# Designing a nanobody against MalR

Target, the putative regulatory protein MalR: MIDFESKFGKCPMYYTMSAVEGKWKWIILWEIYKAEVIRYNKLREELQPIAHKTLSKQLKELETSKLIHREQYNEVPPKVEYSLTNEGKTLIPILELMYQWGEKHIPKKE

Starting nanobody, numbered sequentially along the chain: DVQLQESGGGLVQAGGSLRLSCAASGSILSLMKIGWWRQAPGKEREFVARIFLKEDIGLADSVKGRFTISIDSAENTLALQMNRLKPEDTAVYYCFAYRGGDYWGQGTQVTVSS

Computed backbone of the complex, before any changes:
Amino acid sequence: MIDFESKFGKCPMYYTMSAVEGKWKWIILWEIYKAEVIRYNKLREELQPIAHKTLSKQLKELETSKLIHREQYNEVPPKVEYSLTNEGKTLIPILELMYQWGEKHIPKKE
Amino acid sequence: DVQLQESGGGLVQAGGSLRLSCAASGSILSLMKIGWWRQAPGKEREFVARIFLKEDIGLADSVKGRFTISIDSAENTLALQMNRLKPEDTAVYYCFAYRGGDYWGQGTQVTVSS
Repeated sequence: MIDFESKFGKCPMYYTMSAVEGKWKWIILWEIYKAEVIRYNKLREELQPIAHKTLSKQLKELETSKLIHREQYNEVPPKVEYSLTNEGKTLIPILELMYQWGEKHIPKKE
Repeated sequence: DVQLQESGGGLVQAGGSLRLSCAASGSILSLMKIGWWRQAPGKEREFVARIFLKEDIGLADSVKGRFTISIDSAENTLALQMNRLKPEDTAVYYCFAYRGGDYWGQGTQVTVSS
């Protein structure tokens, strides 16, 4: 029996989907890209109704995948900021195409 | 490719104002993101301000209330109005833009004396 990893483990499309899977990761990357540099609380505000635990988990996974950079500044009060890594920036052309497609296809309702 | 050229830098006393301009080689309104970063001596580049999709303005906390970013579509330029300047604002200011990749100007020096 061929399992999913054996069949799709070398598939570039599957690799991309694995790195940024789920409801939130693409829009988190978009919001960070949009802002250039964004603080955790501001990002959470932009992504309401996302739960704090969910956002924290998604950010951790994106950091582990080396797509975002987390910077903590030792000032008073402490400041934590997020930005895209160089690798994360390589996804921006894909995000732009997703945005353009969505812009053309979102129904115009009030 | 996008070519960016900054102007308007110079020496100013604390409390003063400067207006930076950034000229772009193509239509500035076609750029998804355009803005300013700065680099002080011995420090890493620091985000200052940007405009996203022509209208969504973001400013770094350190410059909110003092700096204003805008596009002059008739002149095809990005502007940074810097008011109530502090010595801490001393840096090389870089224009940046995104269109299929990152583009940076060569920078313009801003020096704020006490």

None of these binders has been made or assayed; all structures and binding effects are computed predictions.

## 1. Positions 52 and 98

The first candidate changes F to M at position 52 (CDR2) and Y to W at position 98 (CDR3), and it underperforms the starting design in silico. One aromatic side chain becomes flexible and the other grows. Neither design docks convincingly, so contacts cannot explain the difference.

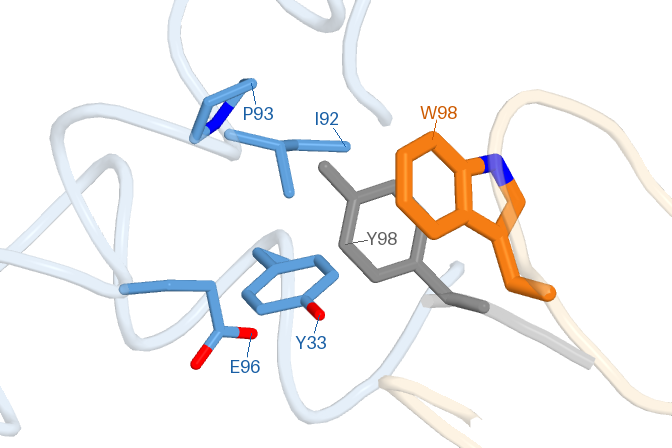
Y to W at position 98, with the old side chain gray, the new one orange, and target Y33, I92, P93 and E96 blue. Each close-up shows one of several predicted models, with close polar atoms joined by dashes; the discussion ignores those that don't recur across predictions.

## 2. Positions 96 and 98

F to R at position 96 (CDR3), with Y to W at position 98, ranks lower than the start. A positive charge replaces a hydrophobic ring, but the binding mode remains too uncertain to interpret.

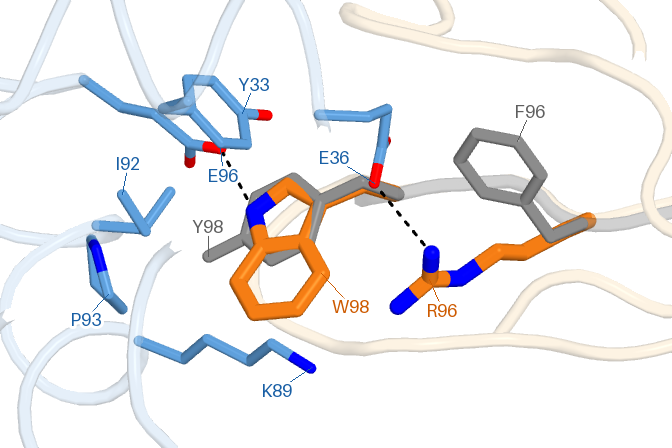
The substitutions at 96 and 98, with target Y33, E36, K89 and I92.

## 3. Positions 32 and 96

With M to I at position 32 (CDR1) and F to Y at position 96, predicted affinity falls. These conservative changes add a branch and a hydroxyl, and the nanobody still finds no reliable placement.

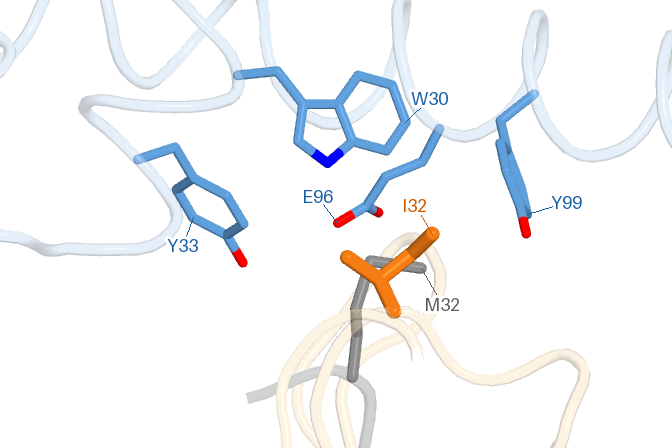
M to I at position 32, with target W30, Y33, E96 and Y99.

## 4. Positions 32 and 54

M to R at position 32 and K to G at position 54 (CDR2) together far outperform the start in silico. A well-defined complex appears, in which R32 lies against the target's helical E96 and forms a salt bridge with it. G54 makes no lasting contact.

Arginine's reach and charge plausibly anchor the nanobody, although glycine may help by freeing the loop or removing a charge. Both substitutions carry forward in the best design so far.

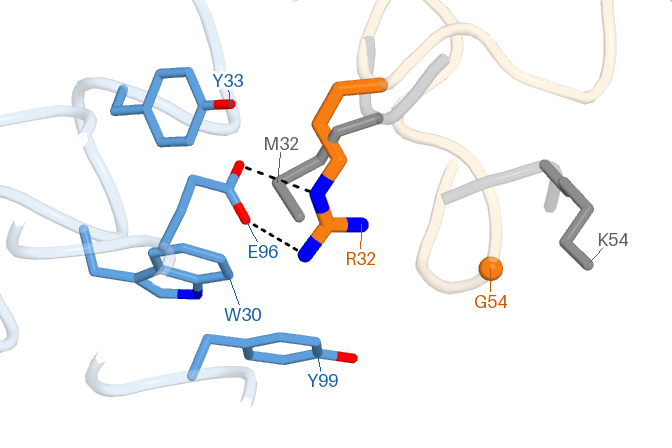
The substitutions at 32 and 54, with target W30, Y33, E96 and Y99.

## 5. Positions 50 and 52

Changing R to G at position 50 and F to K at position 52, both in CDR2, is predicted to destabilize the complex severely. R50 had rested on target A35 and hydrogen-bonded to the backbone of K34 and A35, while F52 lay against target W30, Y33 and K34. Glycine has no side chain to donate those bonds, and lysine brings charge to a largely aromatic patch. Either could explain why the docking becomes uncertain.

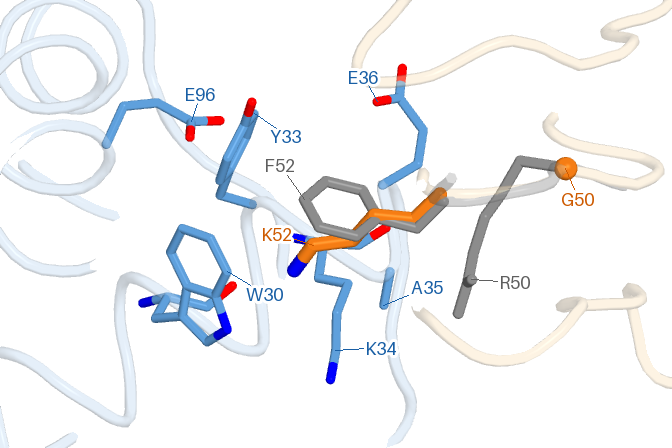
The substitutions at 50 and 52, overlaid on the earlier pose, with target W30, Y33, K34 and A35.

## 6. Positions 32 and 98

R to M at position 32, paired with Y to R at position 98, ranks far lower and has no dependable pose. Methionine cannot form the salt bridge to target E96. Arginine is probably a poor replacement for Y98, whose ring sat against target Y33 and I92.

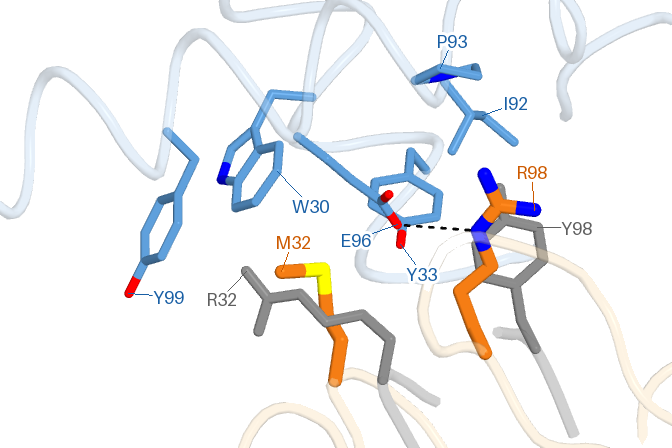
The substitutions at 32 and 98, with target Y33, I92 and E96.

## 7. Positions 32 and 98 again

Predicted affinity falls sharply with R to L at position 32 and Y to R at position 98. Leucine, like methionine, offers target E96 no charge, and the defined pose disappears. Since both candidates also lose Y98, neither shows which loss matters more.

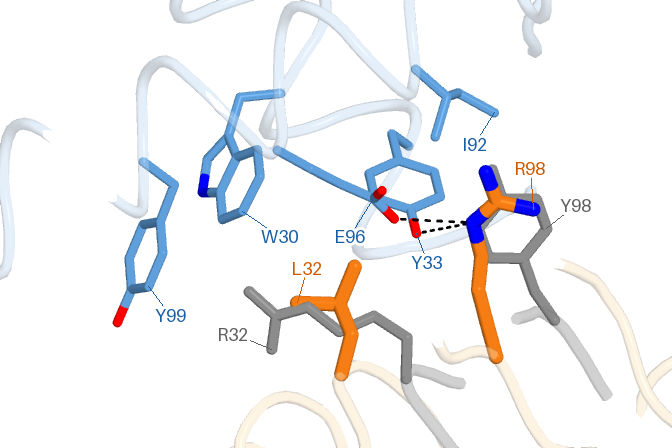
Leucine at 32 and arginine at 98, with target Y33, I92 and E96.

## 8. Positions 52 and 56

F to L at position 52 and D to N at position 56 (CDR2) underperform badly in silico, leaving the placement unresolved. D56 only grazed target K34, so the likelier cause is leucine, which lacks the broad, flat face that F52 offered target W30 and Y33.

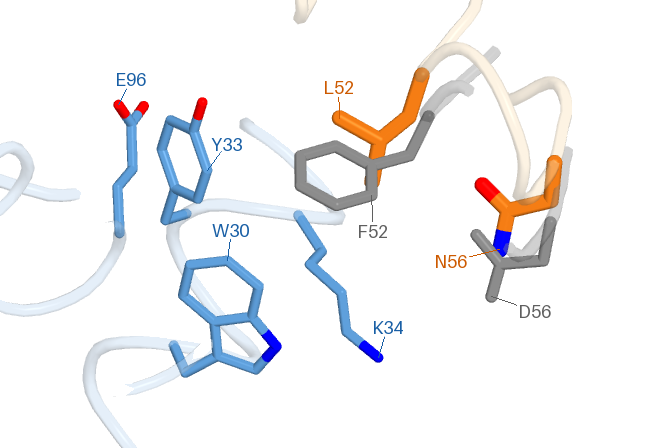
The substitutions at 52 and 56, with target W30, Y33 and K34.

## 9. Positions 52 and 96

The candidate with F to W at position 52 and F to Y at position 96 ranks much lower and no longer docks reliably. Both sites stay aromatic, so a ring alone appears insufficient. Tryptophan may crowd the target's W30 patch, or the new hydroxyl may fit poorly where F96 pressed against the target's loop residue E36.

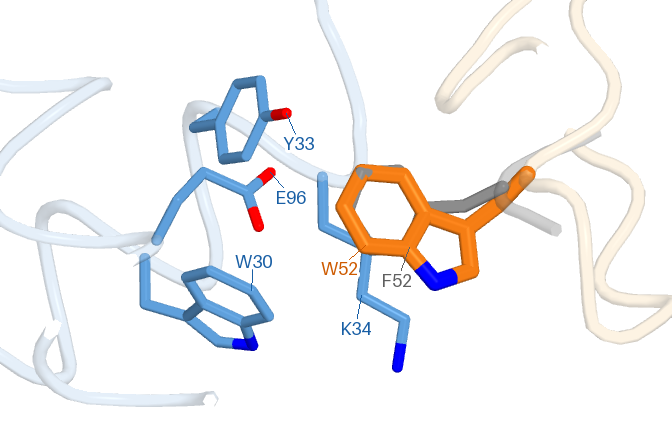
F to W at position 52, with target W30, Y33 and K34.

## 10. Positions 56 and 102

D to Q at position 56 and D to Y at position 102 (CDR3) leave predicted affinity about unchanged. Q56 brushes target K34 as aspartate did. Y102 gives up a salt bridge to target K89, instead leaning on that lysine and hydrogen-bonding to target E36. Elsewhere, binder E55 loses its hydrogen bond to target Y99. Gains and losses may cancel, and neither substitution is kept.

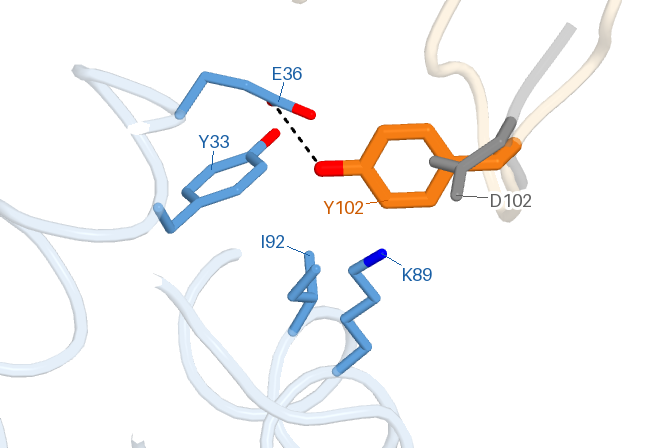
D to Y at position 102, with target E36, K89 and I92.

## 11. Positions 50 and 52

R to K at position 50 with F to Y at position 52 is predicted to destabilize the complex greatly, and no clear pose survives. Lysine keeps the charge but lacks arginine's branched hydrogen-bond donors, which may be needed at the backbone of target K34 and A35. Tyrosine's hydroxyl could also disturb the fit against target W30 and Y33.

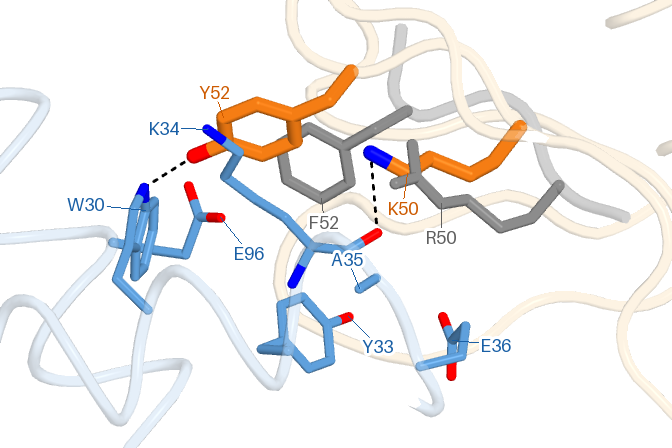
Lysine at 50 and tyrosine at 52, with target W30, Y33, K34 and A35.

## 12. Positions 32 and 96

R to N at position 32 and F to Y at position 96 rank far below the best design so far, without a settled pose. Asparagine is polar but short and neutral, so it cannot reproduce the salt bridge to target E96. The tyrosine replacing F96 beside target E36 may share the blame.

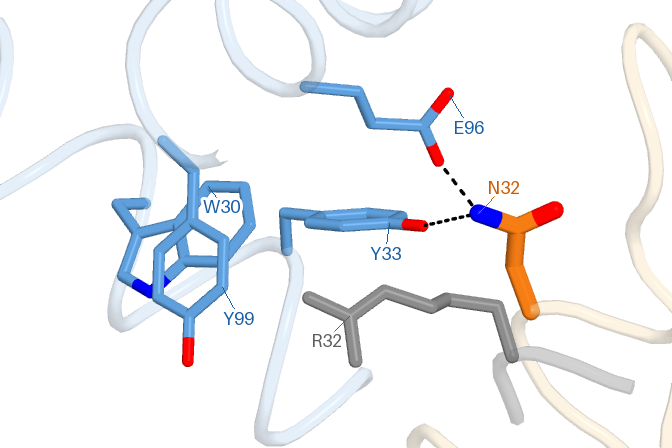
R to N at position 32, with target W30, Y33, E96 and Y99.

## 13. Positions 56 and 98

With D to Y at position 56 and Y to Q at position 98, predicted affinity drops steeply and the docking turns ambiguous. Glutamine removes the ring that covered target Y33 and I92, a plausible cause, though added bulk near target K34 could contribute.

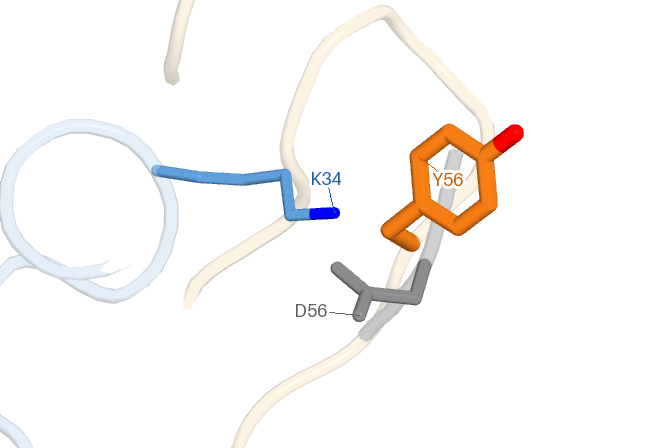
D to Y at position 56, overlaid on the earlier pose, with target K34.

## 14. Positions 56 and 96

D to E at position 56 plus F to N at position 96 underperforms by a wide margin in silico, with no trustworthy placement. Glutamate preserves the charge at a peripheral site. Suspicion therefore falls on asparagine, which offers target E36 much less surface than F96 did.

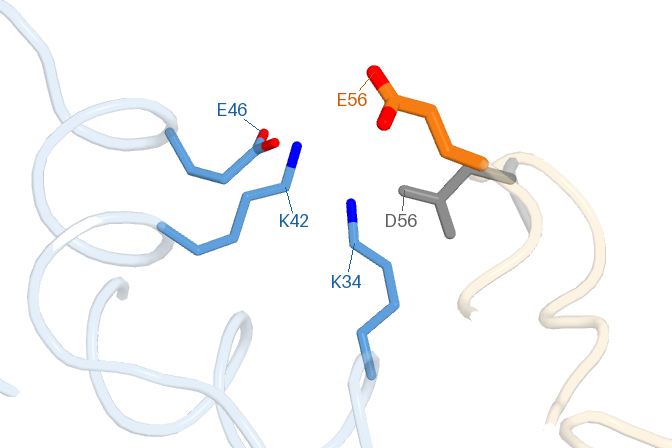
D to E at position 56, overlaid on the earlier pose, with target K34, K42 and E46.

## 15. Positions 32 and 33

R to S at position 32 and K to H at position 33, both in CDR1, rank far lower, and the pose is lost. Binder K33 had lain along target Y33, hydrogen-bonded to its backbone and formed a salt bridge with target E36. Serine and histidine are shorter and largely neutral, so the pairings with both E96 and E36 probably fail.

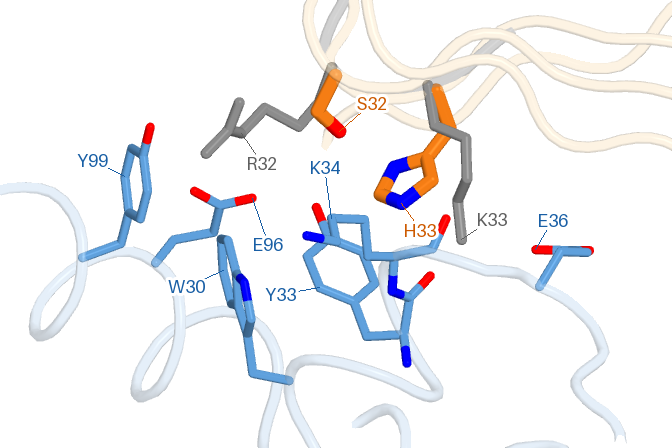
The substitutions at 32 and 33, overlaid on the earlier pose, with target Y33, E36 and E96.

## 16. Positions 31 and 102

L to I at position 31 (CDR1) with D to Y at position 102 outperforms the best design so far in silico. Neither residue at 31 holds a contact. Y102 again exchanges the salt bridge to target K89 for packing against it and a hydrogen bond to target E36. Binder R32 stops packing against target E96, and binder E55 loses its bond to target Y99.

Y102 gave no net gain in candidate 10, so the accompanying substitution seems to matter, in a way the contacts do not reveal. Both changes carry forward.

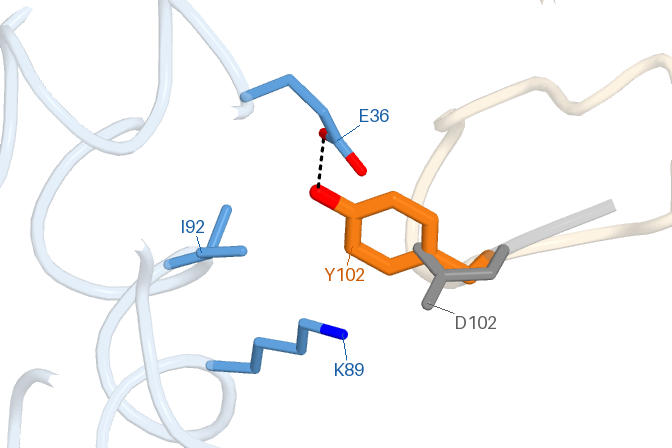
D to Y at position 102, with target E36, K89 and I92.

## 17. Positions 53 and 99

Predicted affinity rises with L to A at position 53 (CDR2) and R to D at position 99 (CDR3). Alanine gives up a glancing contact with target Y99, and neither residue at binder position 99 engages the target steadily. Binder R32 regains its packing on target E96, suggesting an indirect adjustment of the loops that cannot be assigned to either change. Both are kept.

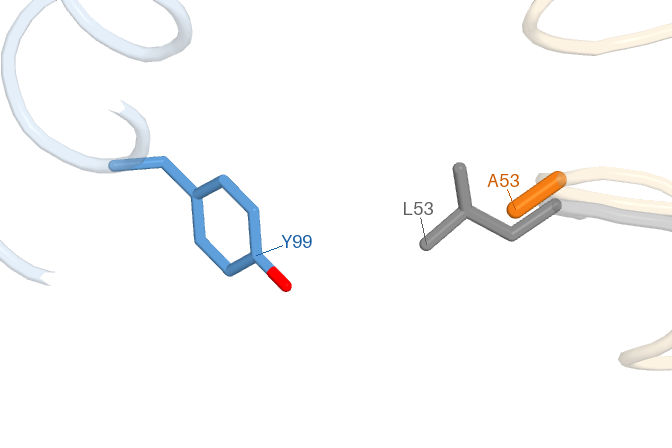
L to A at position 53, with target Y99.

## What the predictions favor

Candidate 17 is the best design overall, ranking far above the start with a confidently modelled interface: DVQLQESGGGLVQAGGSLRLSCAASGSILSIRKIGWWRQAPGKEREFVARIFAGEDIGLADSVKGRFTISIDSAENTLALQMNRLKPEDTAVYYCFAYDGGYYWGQGTQVTVSS

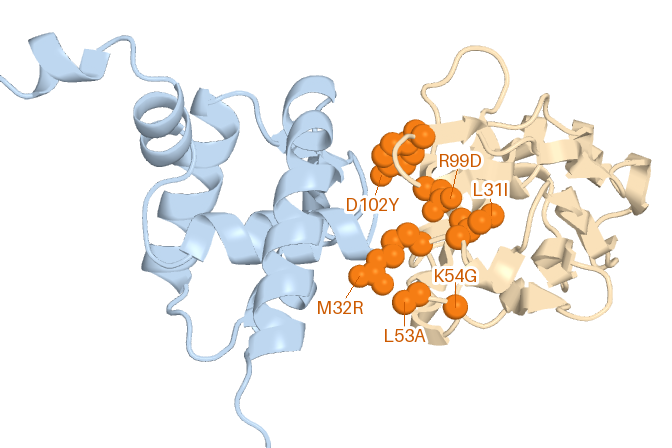
The final complex, with the target pale blue, the binder pale orange and side chains changed from the start as orange spheres.

The predictions favor long, positive side chains in CDR1: R32 for target E96 and K33 for target E36. They also favor arginine at 50, bonding to the backbone of target K34 and A35.

Aromatic residues supply much of the modelled packing: F52 against target W30, Y33 and K34, Y98 against Y33 and I92, and F96 against E36. Position 102 accommodates either tyrosine or aspartate beside target K89. The framework, never varied here, also takes part. Binder W37 and F47 cover target E36 and V37, W37 hydrogen-bonds to E36, and binder D61 forms a salt bridge with target R39.

The predictions argue against neutral residues at 32 and 33 and against replacing R50, F52, F96 or Y98, even with close relatives. Positions 31, 53, 54 and 99, which make little or no contact, offer more room to vary. Because every candidate changes two residues, these preferences for individual positions remain inferences.